Tuning an antibody Fv against acylphosphatase

The target was acylphosphatase from Phycisphaerae: MSSGKVRRSTSFHGRVQGVGFRATVQSIARMHRVSGWVRNEADGSVRCIAEGIGTDLDAFHDAILVRMDAFVTSYRSSESEASDEYRAFVIRD

The starting Fv, numbered sequentially along each chain, was: VH: EVQLQQSGAELVRPGASVKLSCTASGFTLLIGAMHWVKQRPEQGLEWIGRIEFYDGITEYDPSFQGKATITADTSSNTAYLELSSLTSEDTAVYYCTRKKIKQNGLRMYWGQGTSVTVSS VL: DIQMTQSPASLSASVGETVTITCRASGNINNELAWYQQKQGKSPQLLVYNANTLADGVPSRFSGSGSGTQYSLKINSLQPEDFGSYYCQHYPGGGLWTFGGGTKLEVK

The two are predicted to dock like this:
Amino acid sequence: MSSGKVRRSTSFHGRVQGVGFRATVQSIARMHRVSGWVRNEADGSVRCIAEGIGTDLDAFHDAILVRMDAFVTSYRSSESEASDEYRAFVIRD
Amino acid sequence: EVQLQQSGAELVRPGASVKLSCTASGFTLLIGAMHWVKQRPEQGLEWIGRIEFYDGITEYDPSFQGKATITADTSSNTAYLELSSLTSEDTAVYYCTRKKIKQNGLRMYWGQGTSVTVSS
Amino acid sequence: DIQMTQSPASLSASVGETVTITCRASGNINNELAWYQQKQGKSPQLLVYNANTLADGVPSRFSGSGSGTQYSLKINSLQPEDFGSYYCQHYPGGGLWTFGGGTKLEVK
Repeated sequence: MSSGKVRRSTSFHGRVQGVGFRATVQSIARMHRVSGWVRNEADGSVRCIAEGIGTDLDAFHDAILVRMDAFVTSYRSSESEASDEYRAFVIRD
Repeated sequence: EVQLQQSGAELVRPGASVKLSCTASGFTLLIGAMHWVKQRPEQGLEWIGRIEFYDGITEYDPSFQGKATITADTSSNTAYLELSSLTSEDTAVYYCTRKKIKQNGLRMYWGQGTSVTVSS
Repeated sequence: DIQMTQSPASLSASVGETVTITCRASGNINNELAWYQQKQGKSPQLLVYNANTLADGVPSRFSGSGSGTQYSLKINSLQPEDFGSYYCQHYPGGGLWTFGGGTKLEVK
């Protein structure tokens, strides 16, 4: 029960920087049971690390796309074991 | 598989209005937008506008302001294009289209087109 | 608003030839550009997005290139099924779509 958390790394591609993407992701994260961070990457993508139960992560991902679909052309996600190191969801530089 | 099915051909008189439909199959339309595109005979593609399914907000090309009205009914997975005050310039094929974002890419889905003929 | 100028408007070529279609934007569009193919009586089909990414199922003889304001679609070794119309499209995130005027590719 308590070890159902996973870590999901998602890279969002498209016109995703300079459009309020990170702020929108952080705002959405407040309404979901997820922790981690979102950051602009040097290649122009936005990277999001989120930890939570799989269904919470799916709902979080879908909520991001509902808000930001017009700016996204693709994404790439992968999962790994949750670290439990995050206490909130924050924007990183 | 997502498919877009458009309503049938329309033959209408100048000054009338027409409302075209585009129904998506292959589950929910909660993510993204539906776009409408006009193509006059032997002419290129013209973007009319879009409706975002999440909040119903529309955007139009300025040349279609006052001509086109885009609406949606998410419970039936259907988007609509209404054209008002029809003239011969409105004779065209009208397409609906949408983007679907996927792992590592995207796809574009297009309806089959609806022919509208405005004749006196 | 960004305007898209596509050239040539028409082009005659033979099977096996290589052709290039160009699209010029009135300002920097940051590779938010797609290419479509439309055969007579059919809906448009996506060939390329993000200026140079082939859509699923598109043959490798198609390629997109360019940046800034200048973009091209190249078709190597034309096949009979490649004749038809081609359109570039600017699709700014959150903004208005704009199509180029089109290029009709006809068999010589």

Every structure and every effect on binding described here was computed by a predictive model, not measured.

The first step substituted Q to F at position 103, in heavy-chain CDR-H3, and the predicted interface was likely far worse than the starting one. The glutamine had rested against target Y75 and R76 and hydrogen bonded to the backbone of S77. Phenylalanine cannot form that bond, which may be why the variant had no reliable placement on the target. The glutamine stayed.

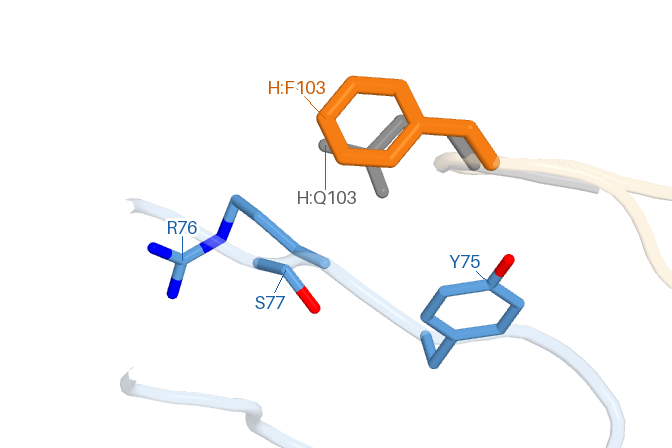
Heavy-chain Q to F at position 103, with the old side chain in gray, the new one in orange and target Y75, R76 and S77 in blue. Only one of the repeated predictions is pictured each time, with dashes for its possible hydrogen bonds; the text follows the consensus of the predictions, so the two can differ.

With I to S at heavy-chain position 101, the modelled grip was about as tight as before. Isoleucine had lain against target D69, V72, S74 and Y75. Serine still touched Y75 and hydrogen bonded to D69 and the V72 backbone. Among other shifts, heavy-chain K99 gained a salt bridge to target D69, while light-chain N50 lost its hydrogen bond to target T73. Gains and losses apparently cancelled, and the isoleucine was kept.

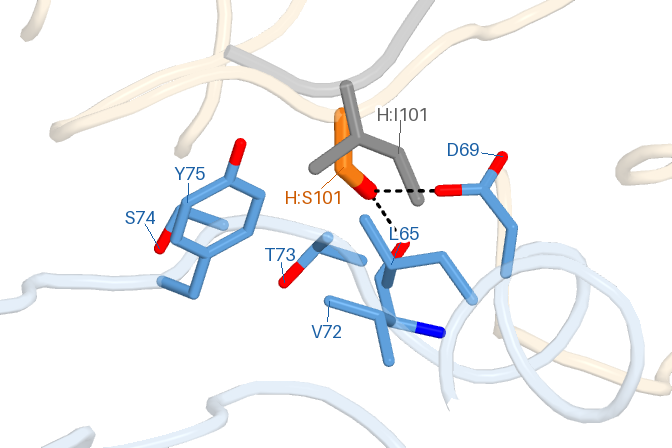
Heavy-chain I to S at position 101, with target D69, V72, S74 and Y75.

The next step paired two heavy-chain substitutions, G to A at position 32 and K to Y at position 99. The model suggested much lower affinity and found no dependable pose. Heavy-chain G32 had only grazed target D69, whereas K99 had hydrogen bonded to the backbone of target D69 and V72. Losing the lysine's amine or crowding the glycine's spot could each be responsible. Both substitutions were dropped.

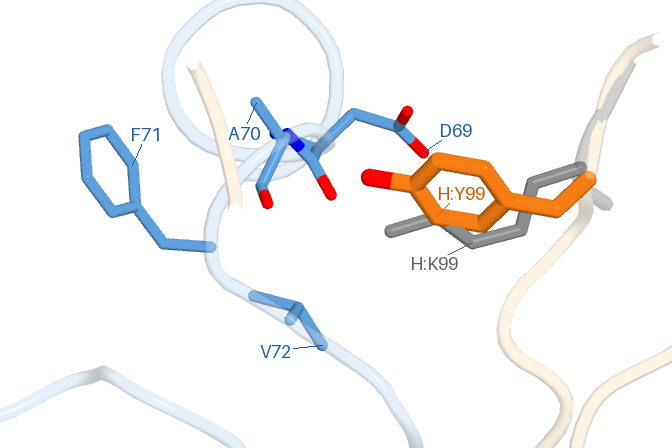
Heavy-chain K to Y at position 99, overlaid on the earlier pose beside target D69, A70, F71 and V72.

Introduced into the heavy chain, G to E at position 105 severely compromised predicted affinity and was discarded. This CDR-H3 glycine had just brushed target T73 and S74. The variant's placement was uncertain, but a long, charged side chain may not have fitted there.

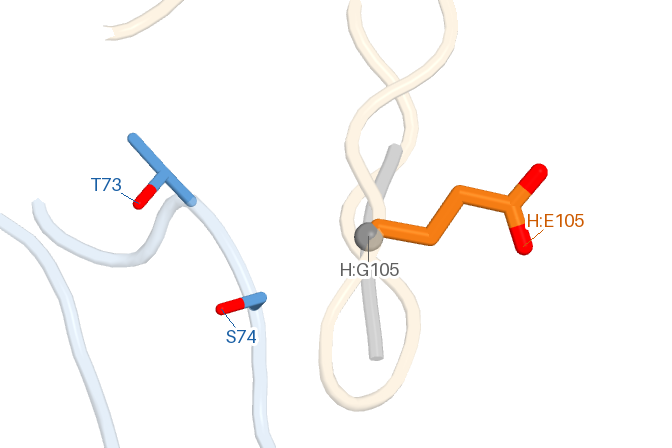
Heavy-chain G to E at position 105, overlaid on the earlier pose beside target T73 and S74.

For K to Y at heavy-chain position 102, the computed interface was likely worse than that of the best design so far, still the original. Lysine had made only faint contact with target S74 and Y75, and the variant had no trustworthy pose, so the contacts did not explain the loss.

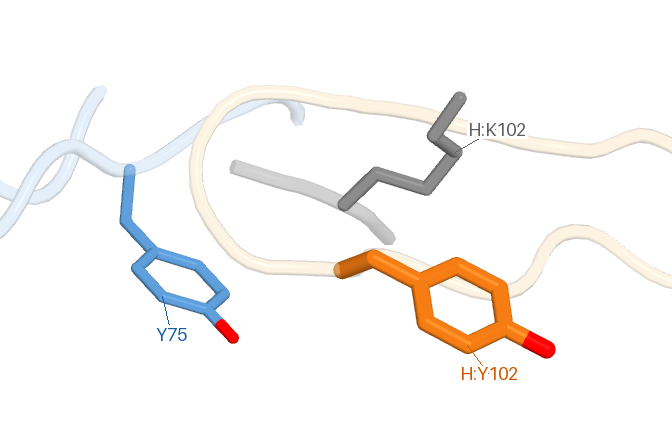
Heavy-chain K to Y at position 102, near target Y75.

Next came G to S at heavy-chain position 105, which loosened the predicted grip and was set aside. Even this small side chain, in place of the glycine beside target T73 and S74, left the complex without a clear arrangement.

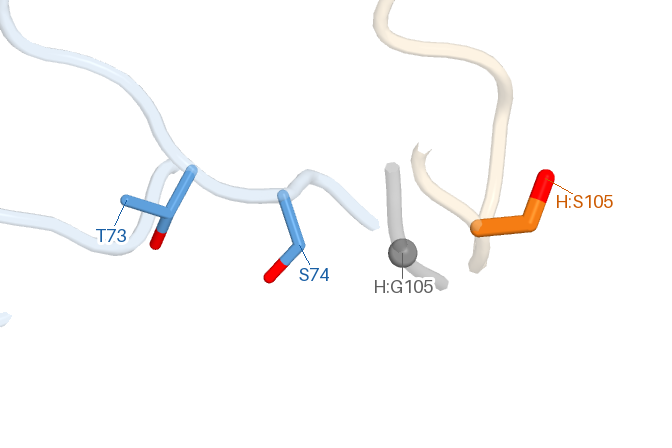
Heavy-chain G to S at position 105, with target T73 and S74.

The model suggested that G to T at heavy-chain position 105 also lowered affinity, again with no settled pose. Three replacements had now fared worse than glycine, which stayed. The loop may have needed a backbone shape that glycine adopts easily, or simply lacked room for a side chain.

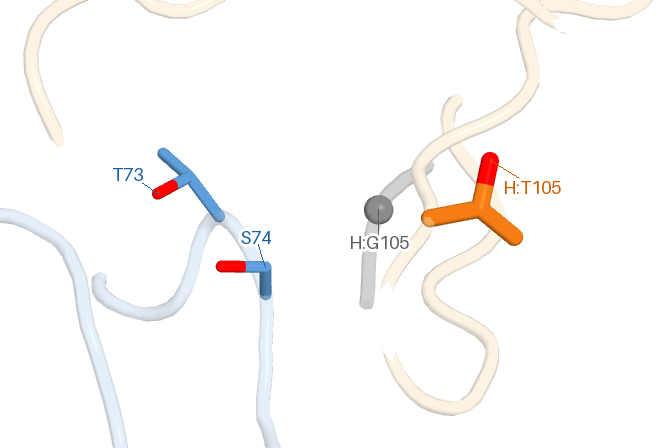
Heavy-chain G to T at position 105, with target T73 and S74.

Substituting Q to S at heavy-chain position 103 sharply reduced expected affinity and left the pose unresolved. Serine is polar but was probably too short to lie along target Y75 and R76 and reach the S77 backbone. Taken with the phenylalanine result, this suggested that both reach and a polar tip mattered. Glutamine was retained.

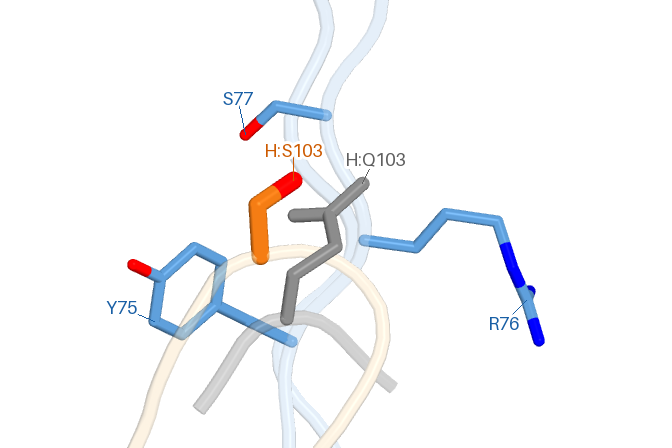
Heavy-chain Q to S at position 103, with target Y75, R76 and S77.

With T to N at position 28, in heavy-chain CDR-H1, the predicted interface was likely better than the original. Threonine had made no lasting contact, and asparagine only skimmed target D62. Elsewhere, heavy-chain I31 now reached D62, and light-chain E32 formed a salt bridge with target R15, so the benefit may have been indirect. This became the best design so far.

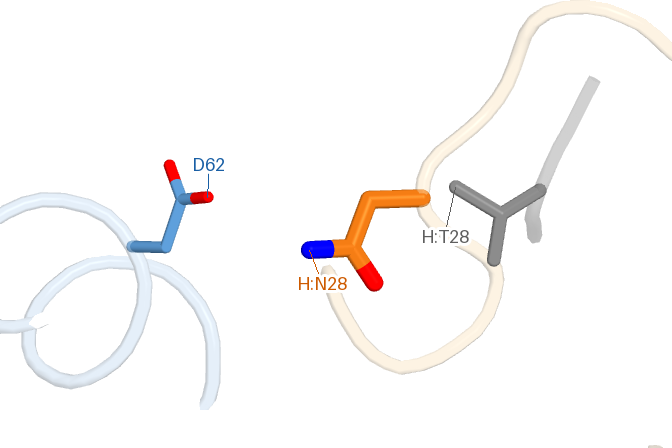
Heavy-chain T to N at position 28, near target D62.

On that design, the light chain received N to R at position 30 and G to P at position 93, and the modelled grip tightened. In CDR-L3, glycine had hovered near target R15, A70 and F71, whereas proline pressed against R15 and F71. In CDR-L1, asparagine had lacked a steady partner, whereas arginine lay against target R15 despite their shared positive charge. Heavy-chain K99 gained a salt bridge to target D69, and light-chain E32 lost its packing against R15. Proline may have stiffened its loop while adding nonpolar surface, but neither substitution could be credited alone. Both were carried forward.

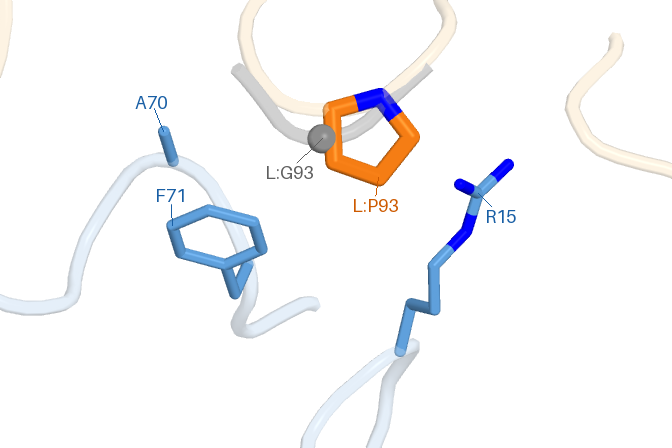
Light-chain G to P at position 93, with target R15, A70 and F71.

The following step combined I to H at position 31 with I to F at position 101, both in the heavy chain. The model suggested far lower affinity and could not place the variant with confidence. I31 had covered the target's helical D62, L65, V66 and D69, while I101 had spanned target D69, V72, S74 and Y75. Rigid rings may have fitted poorly at either site or both. The isoleucines stayed.

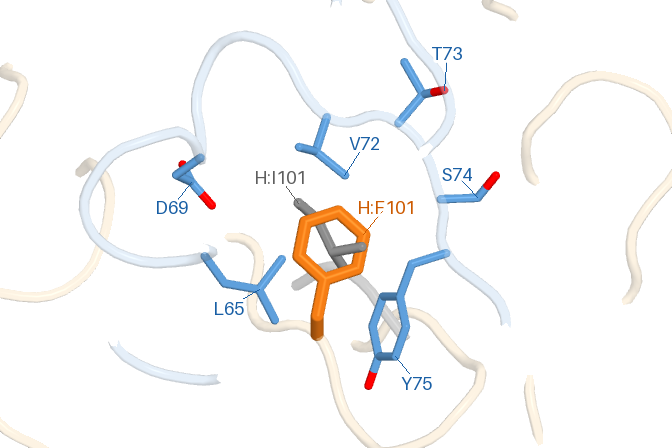
Heavy-chain I to F at position 101, with target D69, V72, S74 and Y75.

Introducing K to R at heavy-chain position 102 roughly conserved predicted affinity. Lysine had grazed target Y75, and arginine grazed S74 and Y75. Given the earlier tyrosine result, a flexible, positive side chain seemed to suit this peripheral spot. Lysine was kept.

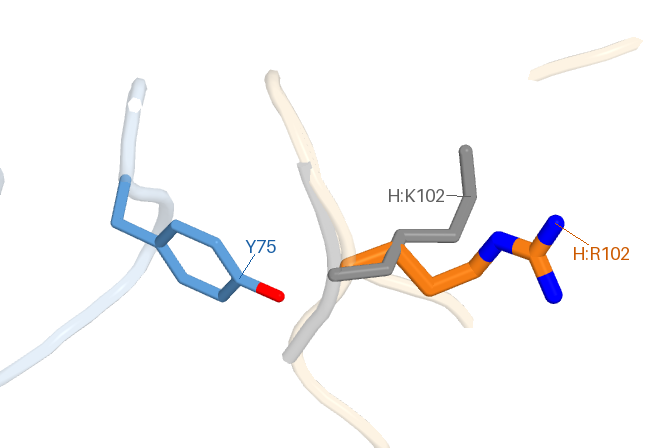
Heavy-chain K to R at position 102, near target Y75.

For G to L at light-chain position 94, the computed interface was likely better than that of the best design so far. Glycine had scarcely reached target A70, but leucine settled against both A70 and F71. Covering this nonpolar patch on the helix plausibly accounted for the gain, and the leucine was adopted.

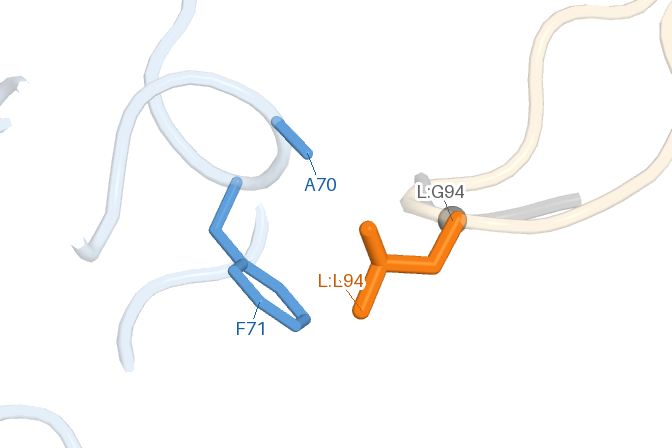
Light-chain G to L at position 94, with target A70 and F71.

After N to S at heavy-chain position 104, the predicted grip was looser. Asparagine had made a backbone-to-backbone hydrogen bond with target Y75 and another hydrogen bond to R76. Serine held no steady contact at all, suggesting that the asparagine side chain helped keep the loop aligned with the target strand. Asparagine remained.

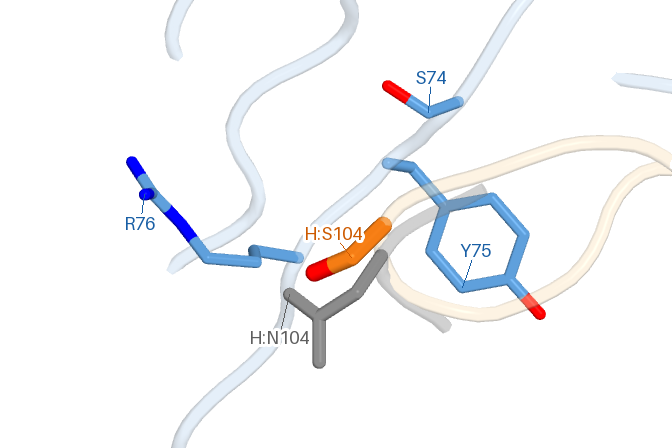
Heavy-chain N to S at position 104, with target S74, Y75 and R76.

The model suggested that Y to F at position 54, in heavy-chain CDR-H2, left affinity about where it was. Both rings sat against target V66 and R67, so the hydroxyl appeared dispensable. With nothing gained, tyrosine stayed.

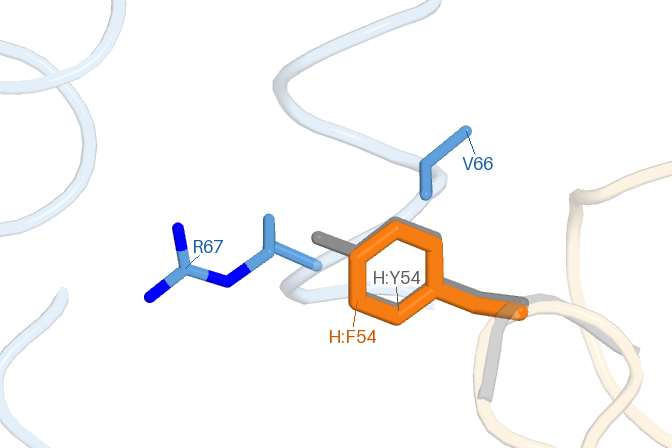
Heavy-chain Y to F at position 54, with target V66 and R67.

Introduced into the heavy chain, I to T at position 31 compromised expected affinity and was not kept. Threonine still met target L65 and V66 but gave up D62 and D69, and the salt bridge from heavy-chain K99 to D69 disappeared. The smaller, more polar residue probably covered too little of the helix.

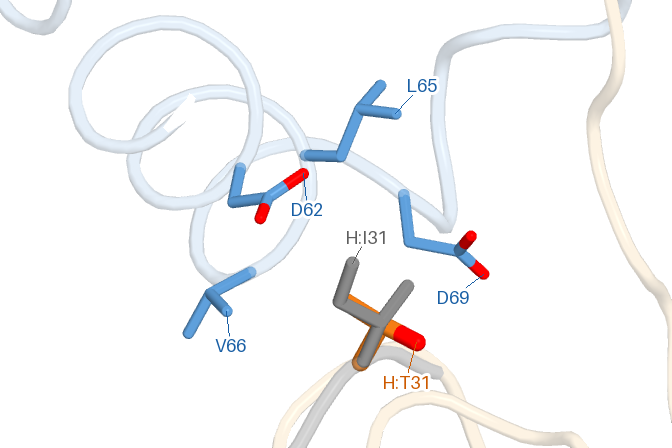
Heavy-chain I to T at position 31, with target D62, L65, V66 and D69.

With R to Y at light-chain position 30, the predicted interface was likely worse, so arginine stayed. Tyrosine removed the pairing of like charges but only brushed target R15. Arginine side chains can stack on one another, and close contact may have outweighed repulsion here.

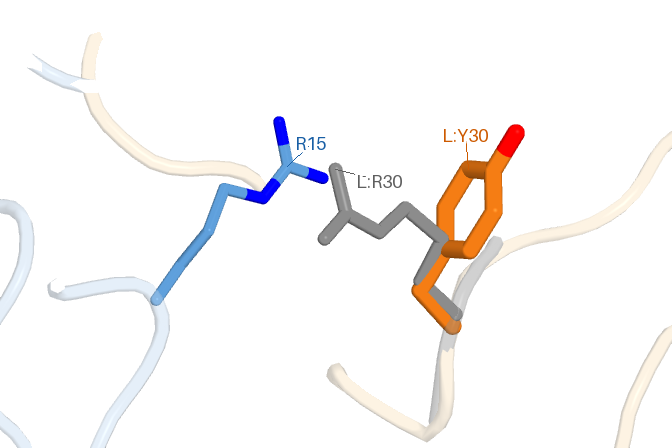
Light-chain R to Y at position 30, near target R15.

The best design overall carried heavy-chain T to N at position 28, plus light-chain N to R at position 30, G to P at position 93 and G to L at position 94. Its interface was modelled with confidence and predicted to be far better than the starting one.

Its sequence was: VH: EVQLQQSGAELVRPGASVKLSCTASGFNLLIGAMHWVKQRPEQGLEWIGRIEFYDGITEYDPSFQGKATITADTSSNTAYLELSSLTSEDTAVYYCTRKKIKQNGLRMYWGQGTSVTVSS VL: DIQMTQSPASLSASVGETVTITCRASGNIRNELAWYQQKQGKSPQLLVYNANTLADGVPSRFSGSGSGTQYSLKINSLQPEDFGSYYCQHYPPLGLWTFGGGTKLEVK

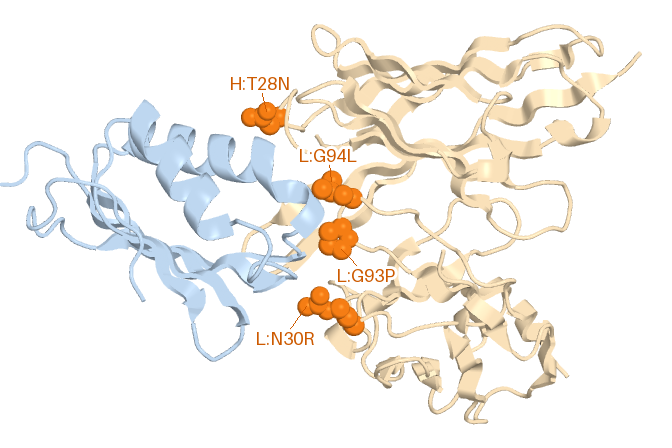
The whole final complex, with the target in pale blue, the binder in pale orange and side chains that differ from the start as orange spheres.

Against this target, the predictions favored a heavy-chain CDR-H3 that followed the stretch from D69 to S77. That meant heavy-chain K99 pairing with target D69 and bonding to the nearby backbone, Q103 and N104 hydrogen bonding along the strand, and L106 joining light-chain N50 at target T73. Heavy-chain position 101 accepted either isoleucine's packing or serine's hydrogen bonds, and position 102 took lysine or arginine.

On the target's helix, they favored nonpolar cover: isoleucine at heavy-chain position 31, an aromatic ring at heavy-chain position 54 and leucine at light-chain position 94, with heavy-chain N28 at the edge. Around target R15, they favored light-chain R30 and P93 together, alongside the salt bridge from light-chain E32.

The changes to avoid, as modelled, were adding a side chain at heavy-chain G105, replacing heavy-chain Q103, shrinking heavy-chain I31 or N104, and putting tyrosine at heavy-chain position 102 or light-chain position 30. Rings at heavy-chain positions 31, 99 and 101 also looked risky, though they were tried only in paired substitutions.